A phenylalanine on a loop of this DUF5025 domain-containing protein from Bacteroidota offers a binder a broad aromatic face. Around it lie other nonpolar side chains, several arginines and a strand edge open to backbone hydrogen bonds. The starting design is a 65-residue minibinder with three helices and an N-terminal loop.

Target: MNKLKLIIVLSIAILFSSCSEDKDTEPIIQTGNGFNYKGSFYSVDKAFIKDFNIIDNESSKIAIVLSNVNPSRTTPKWGGVNYFYFAFEGTNVIEGTITPVPEYSIRENADFENFSILAGNTILRHNDPRVSNIAISSSVNIKSISIDEIDLDFEFTRPDGEIITGSYKGTYE

Starting design: QRLRRDRNRLTREQFELFEQLQRDLREYRGDPDGIEDAILAVVMFGDPEDIREFLEQLRAAAAAQ

Predicted complex (target, then binder):
């Protein structure tokens, strides 16, 4: 019986056969200012930050919106709107990780009319009436912030196991 | 290493407009907290005149029903 010797020889041959190059076998997750969800990339190339603290030394809401549009009075209707909103309690925006994220909304292909969202696909929303749209984990990592730029990434997980990952590096208003 | 607060901080006027907008959106749209649309308006626009115009349009639409 020579099965042990045959197994060793076959294992060596399998190793040599397995050394082929592995090119173009995986979908490439898009990078840049946007988020990935279910194999699609949704761009957000504009950032808006507002500190709701009107009284010095009091912690208040700090809100950040990333979007692919900048609505205005002269252009009151938009389609194909992507946005990522989050907010947290703080006295300032500083480097660090926010987890869990207390307020958020992530939508794609929305319509904006007169500063209101009329339609679109809700991916996640912290106060959505449907539990399926409330994240089971959430994280925003602010990698850097300056007078002119913010650099952040984020990862949110839906109850169905789908993951939203994204980043923004650029100026903010 | 920090947000430029003199540019990105709400003024008192913006804060008061935000509170009005949140109340009106809750009543007009049936959104229990109205906060998301009000946040988008205040965060993406900073000019109080633009926020007032939004409020006027919202109230006019509600009155037409």
């Amino acid at each position: 019986m020579n099965k042990l010797k045959l197994i060793i020889v076959l294992s060596i041959a399998i190793l040599f056969s397995s050394c082929s190059e592995d090119k173009d076998t995986e979908p490439i997750i898009q990078t840049g200012n946007g988020f990935n969800y279910k194999g699609s990339f949704y761009s957000v190339d504009k950032a808006f930050i507002k500190d709701f603290n009107i009284i010095d030394n009091e912690s208040s809401k700090i809100a950040i919106v990333l979007s692919n549009v900048n609505p205005s009075r002269t252009t009151p209707k938009w389609g194909g709107v992507n946005y990522f909103y989050f907010a947290f309690e703080g006295t300032n925006v500083i480097e660090g990780t926010i987890t869990p994220v207390p307020e958020y909304s992530i939508r794609e292909n929305a319509d904006f009319e007169n500063f209101s969202i009329l339609a679109g696909n809700t991916i996640l929303r912290h106060n959505d009436p449907r539990v399926s749209n409330i994240a089971i984990s959430s994280s925003v990592n602010i990698k850097s912030i300056s007078i002119d730029e913010i650099d952040l990434d984020f990862e949110f997980t839906r109850p169905d196991g789908e993951i939203i990952t994204g980043s923004y590096k650029g100026t903010y208003e | 290493q920090r947000l430029r607060r003199d540019r990105n901080r709400l003024t008192r006027e913006q804060f008061e407009l935000f509170e009005q907008l949140q109340r009106d959106l809750r009543e007009y749209r049936g959104d229990p907290d109205g906060i998301e649309d009000a946040i988008l308006a205040v965060v993406m626009f900073g000019d109080p005149e633009d926020i007032r115009e939004f409020l006027e349009q919202l109230r006019a639409a509600a009155a037409a029903q």

All structures here are predicted, and each effect on binding is a computed judgment of the modelled interface, never a measurement.

The binder's N-terminal loop pairs its backbone with target Asp51, and helix 1 rests on target Phe52 and Ile54. Helix 2 lays nonpolar residues across the target's strands, while helix 3 meets target Arg73 and Phe115. Each step mutates the parent, the best design so far.

The first step, R7M, leaves the ranking about level. Binder Arg7, in the N-terminal loop, hydrogen-bonds to the backbone of target Ile147, whereas methionine packs against that residue. Nearby, binder Arg4 gains contacts and Leu3 loses some, so the changes may cancel. The parent stays.

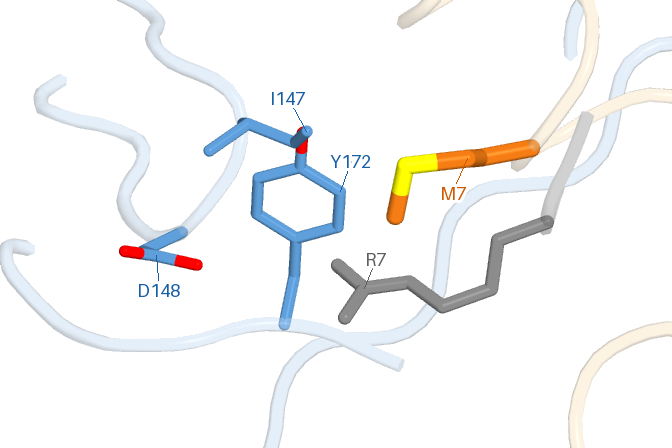
R7M beside target Ile147, Asp148 and Tyr172, with the old side chain gray, the new one orange and the target blue. Dashes in these pictures mark polar contacts in a single prediction; the discussion ignores those that don't recur across predictions.

With L10E/F45Y, the design comes out far behind in the prediction. Binder Leu10 ordinarily lies against target Lys50 and Phe52, and Phe45 of helix 2 against target Pro71 and Phe115. The mutant cannot be placed reliably, so its contacts are unknown. Adding a charge and a hydroxyl at nonpolar contacts could be costly, but the blame cannot be divided. Both are dropped.

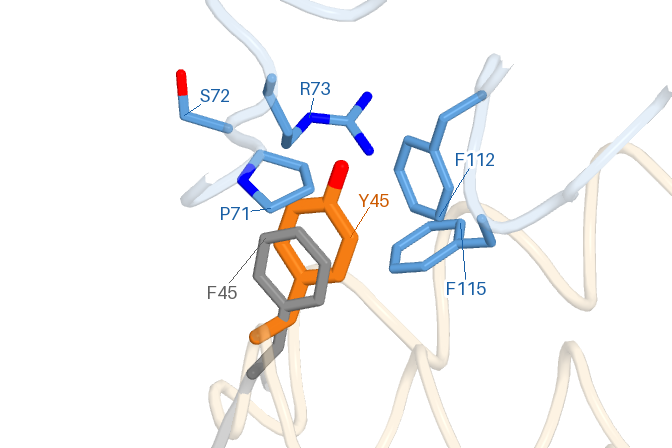
F45Y with target Pro71, Arg73, Phe112 and Phe115.

D50E, in helix 3, makes no clear difference to computed binding. The longer acid keeps the salt bridge to target Arg73 and adds a hydrogen bond to its backbone. Either length seems to serve this flexible partner, and the parent keeps aspartate.

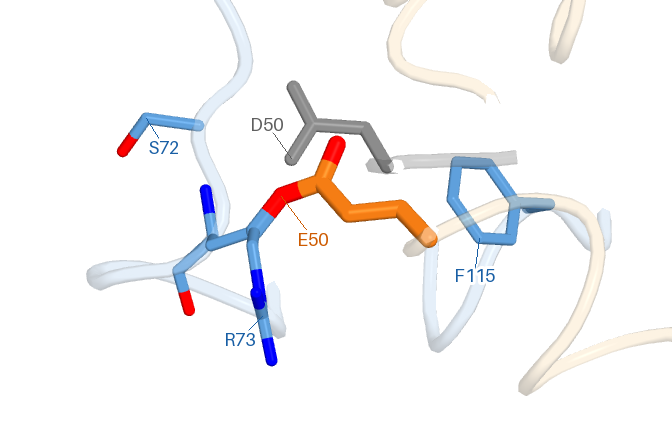
D50E with target Ser72, Arg73 and Phe115.

R2N/R9K/E53L also ranks about even and is not adopted. Binder position 2 only grazes the target with either residue. Lys9 preserves the salt bridge to target Asp56, exchanging a backbone hydrogen bond to target Asn53 for packing there and on Ile54. In helix 3, Leu53 gives up a salt bridge to target Arg73 and settles against Phe115.

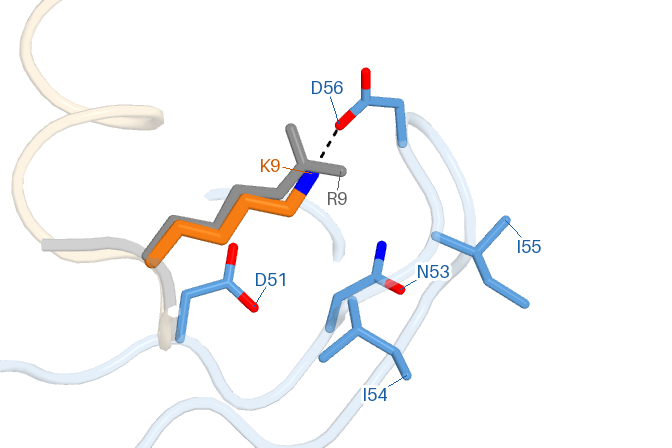
R9K with target Asp51, Asn53, Ile54 and Asp56.

Computed binding goes down with R4Y/L10F. Binder Arg4 leans on target Ile147, while tyrosine moves to target Asn92, Val93, Ile145 and Tyr172. Phe10 keeps the contacts of leucine. Binder Leu3 loses target Tyr172, and Glu36 its salt bridge to target Arg107. The rings may disturb the loop's fit, though neither is tested alone, and both are discarded.

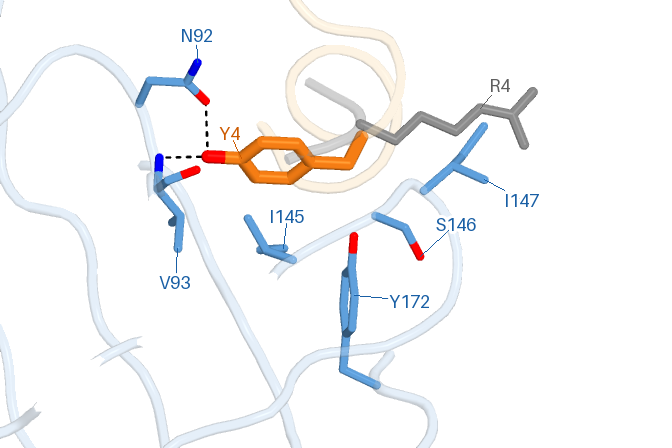
R4Y among target Asn92, Val93, Ile145, Ile147 and Tyr172.

R5K/L10A/E36Q ranks worse, leaving the parent in place. In the binder's loop, Lys5 retains the salt bridge to target Asp51 and Ala10 touches the same residues as leucine. The visible loss is in helix 2, where Glu36 hydrogen-bonds to target Tyr83 and Ser105 and pairs with Arg107 and Arg125. Neutral glutamine merely brushes Arg125. The missing charge is a plausible cause, although the smaller residue 10 may contribute.

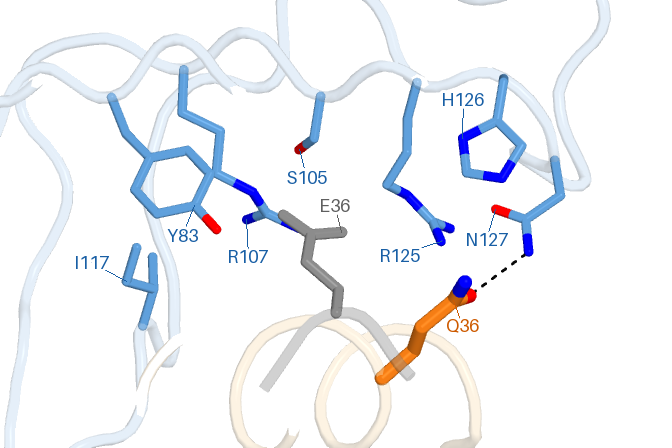
E36Q with target Tyr83, Ser105, Arg107 and Arg125.

Next is Q1V, which comes out ahead in the prediction and becomes the parent. The binder's terminal glutamine hardly engages the target, but valine packs against target Ile145 and Ser146, where a nonpolar group probably helps settle the chain end. Distant contacts change too: binder Asp37 gains salt bridges to target Arg107 and Arg125, while Glu36 loses its hydrogen bond to target Tyr83.

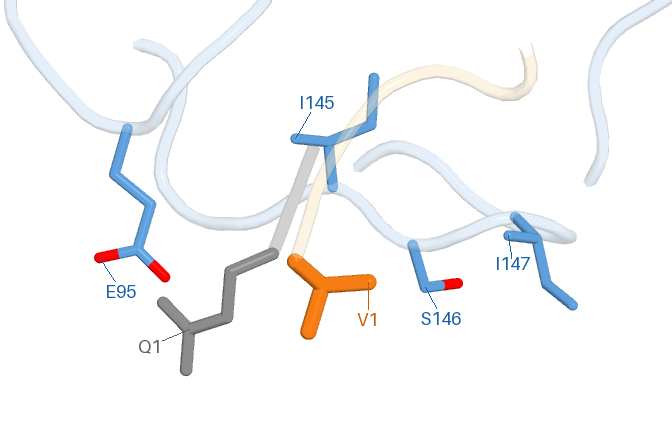
Q1V with target Glu95, Ile145, Ser146 and Ile147.

R9K/F15A lowers computed binding and is set aside. Binder Lys9 keeps only the salt bridge to target Asp56, and alanine in helix 1 scarcely reaches target Ile54, which Phe15 covers. The binder shifts, and its Asp37 loses the new salt bridges. Since R9K appeared earlier in a neutral combination, the missing ring is the likelier cause.

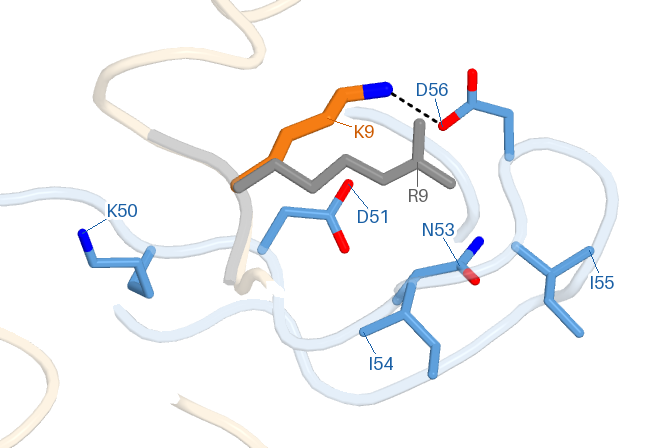
R9K with target Asp51, Asn53, Ile54 and Asp56.

F18Y/E36M/D50T comes out behind in the prediction, and the parent stands. Binder Tyr18, in helix 1, stays on target Phe52 and adds a hydrogen bond to Lys61. Met36 trades a salt bridge with target Arg125 for packing on Tyr85 and Ser105, and Thr50 lets go of target Arg73 while still touching Phe115. Removing acids that face arginines may outweigh whatever the hydroxyl offers.

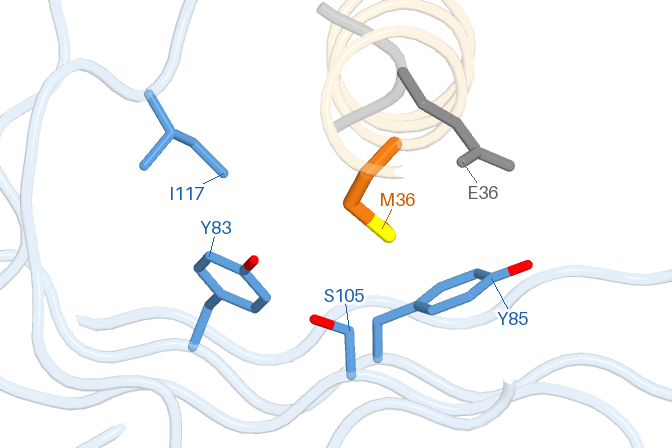
E36M with target Tyr83, Tyr85, Ser105 and Ile117, the old binder laid onto the new pose.

R5N/T11N ranks far worse and is not kept. In this parent, binder Arg5 forms a salt bridge with target Asp56, which the short, neutral asparagine cannot replace. Position 11 is marginal to the interface with either residue. The binder shifts, and its Arg4 swings from target Ile147 to Asp51, suggesting that the loop rearranges once the charge at position 5 is gone.

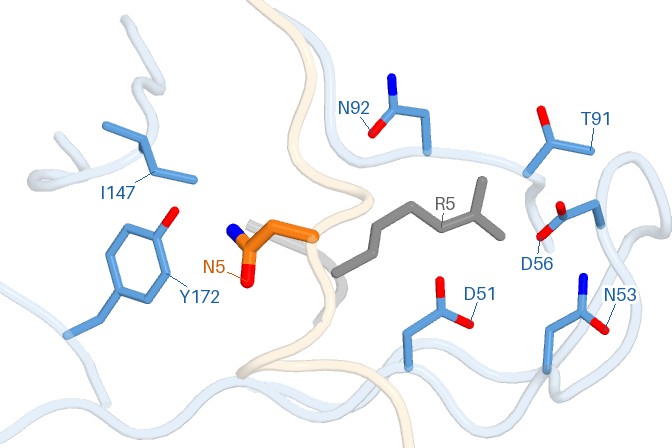
R5N with target Asp51, Asp56, Ile147 and Tyr172.

Computed binding goes up with V1M/F18Y/A38S, the new parent. Binder Met1 keeps valine's packing on target Ile145 and Ser146. Tyr18 again reaches target Lys61 without leaving Phe52. In helix 2, Ser38 rests on target Ser116 as alanine does and adds a hydrogen bond to the backbone of Ile117. Both hydroxyls find partners while preserving packing, a reasonable explanation, though no single mutation can claim the gain.

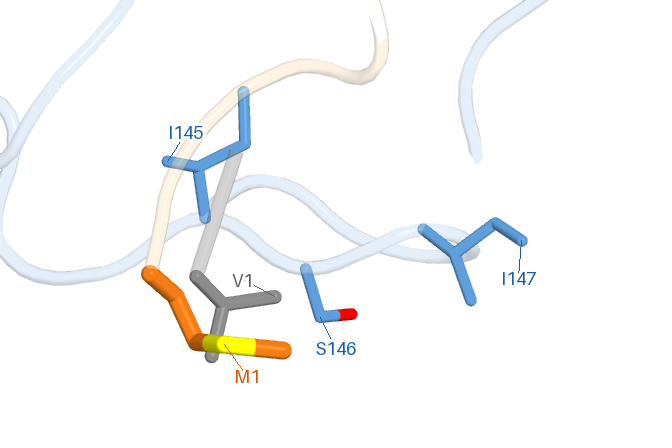
V1M with target Ile145, Ser146 and Ile147.

F15S/Y18F ranks worse, so both aromatic residues stay as they are. Binder Ser15 is almost out of contact with target Ile54, and Phe18 keeps target Phe52 but cannot hydrogen-bond to Lys61. Either loss could loosen helix 1.

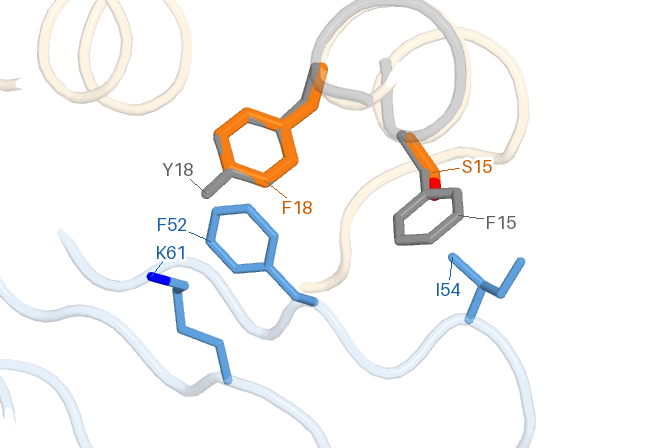
Y18F and F15S with target Phe52, Ile54 and Lys61.

F45M/Q57R comes out ahead in the prediction and is carried forward. Binder Met45 keeps the packing on target Phe48, Pro71 and Phe112 but leaves Phe115, against which binder Phe54 now rests. In helix 3, Gln57 has no lasting contact, whereas arginine lies along target Asn114 and hydrogen-bonds to its backbone. The gain could come from methionine's flexibility, arginine's reach or both.

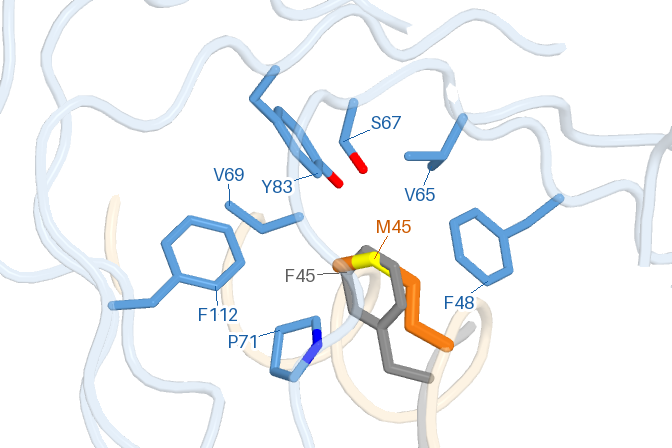
F45M with target Phe48, Val65, Pro71 and Phe112.

V42A, in helix 2, sends computed binding sharply down and is discarded. Both side chains touch target Phe115, and elsewhere only the packing of binder Asp37 on target Arg125 is lost, so the contacts do not explain the size of the drop. Valine's extra methyl groups may fill space against the ring or support the binder's own fold.

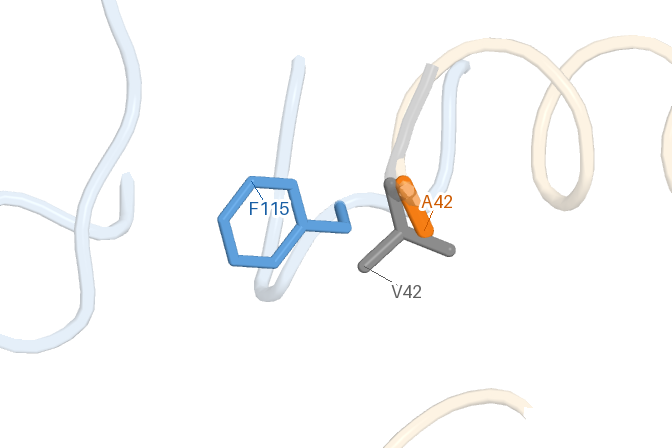
V42A beside target Phe115.

E49Q/F54H, both in helix 3, ranks worse than the parent, which remains. Binder Glu49 forms a salt bridge with target Arg73, while glutamine makes no stable contact. His54 stays against target Phe115 and adds a hydrogen bond to the backbone of Asn114. That bond apparently fails to repay the lost charge, the more polar ring, or the two together.

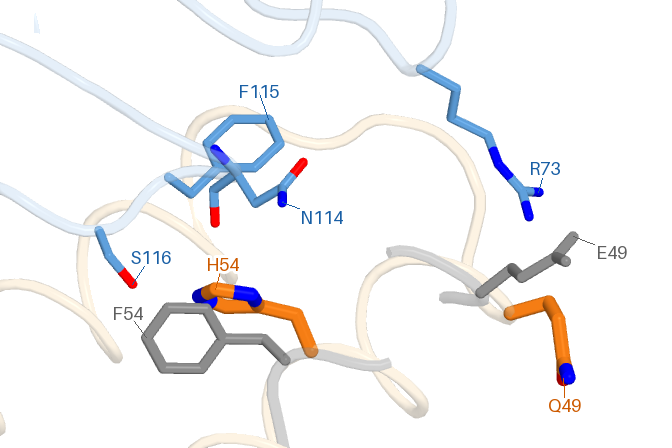
F54H and E49Q with target Arg73, Asn114, Phe115 and Ser116.

F15Q/D33G/D50E falls far behind in the prediction and is dropped. Binder Gln15 still touches target Ile54, but binder Arg9 loses its packing there. Gly33 forfeits a salt bridge to target Arg125 and may destabilize helix 2. Glu50 contacts target Arg73 without the salt bridge. D50E was neutral alone in an earlier parent, which points toward the other two mutations.

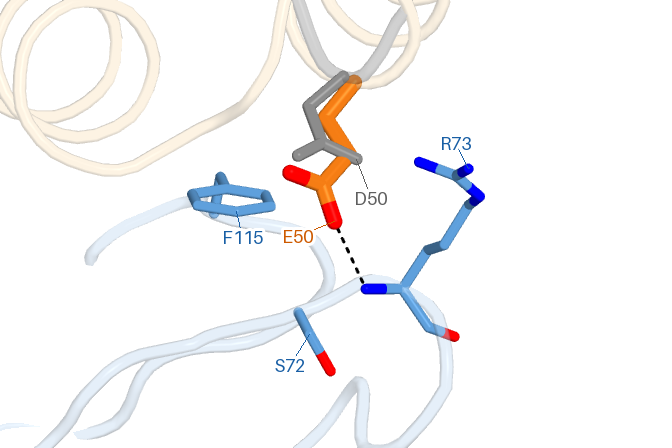
D50E with target Ser72, Arg73 and Phe115.

F15Q/G34A ranks far worse and is likewise dropped. Binder Gln15 again touches target Ile54, while Ala34 in helix 2 loses glycine's faint contact with target Arg107 and Ile117. The binder shifts, and its Tyr18 parts from target Lys61. Glutamine may be a poor substitute for a broad nonpolar ring, though the added methyl at position 34 could also matter.

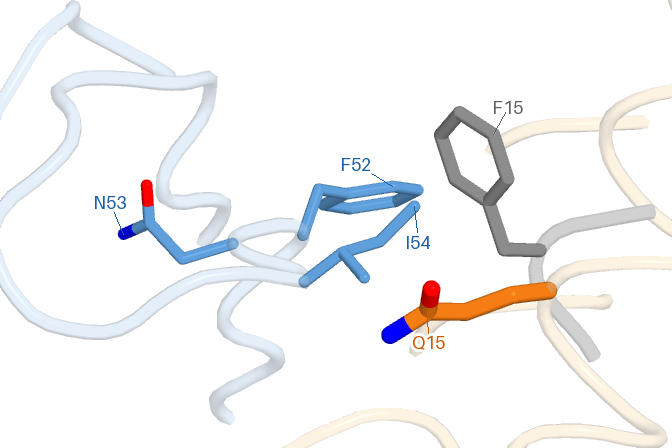
F15Q with target Phe52, Asn53 and Ile54.

The best design overall is the parent produced by F45M/Q57R. It differs from the start by Q1M/F18Y/A38S/F45M/Q57R, ranks far better, and has a confidently predicted interface.

Final design: MRLRRDRNRLTREQFELYEQLQRDLREYRGDPDGIEDSILAVVMMGDPEDIREFLERLRAAAAAQ

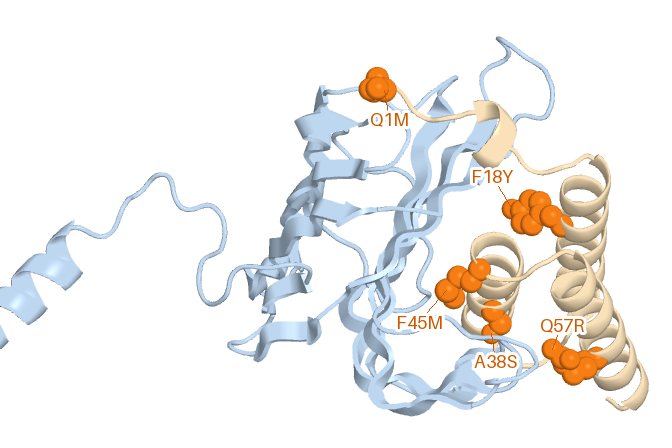
The final complex, with the target pale blue, the binder pale orange and side chains that differ from the start as orange spheres.

The predictions favor a binder that covers this target's nonpolar patches with side chains of sufficient size. Binder Val42 and Phe54 meet target Phe115, while Met44 and Met45 cover the area around target Phe48. A nonpolar residue at binder position 1 suits the surface by target Ser146. Binder Leu10 against target Phe52 and Phe15 against Ile54 are worth keeping: every design that replaces either ranks worse, although always with other mutations present.

Around these patches, the predictions favor complementary charge. Binder positions 5 and 9 call for basic residues facing target Asp51 and Asp56, positions 33, 36 and 37 for acids facing target Arg107 and Arg125, and positions 49 and 50 for acids facing target Arg73. Binder Tyr18, Ser38 and Arg57 add hydrogen bonds to target Lys61, Ile117 and Asn114, though their benefit is seen only in combinations. The changes to avoid are shrinking Val42, making the nonpolar anchors polar and neutralizing these charges, even when the replacement appears to gain a contact.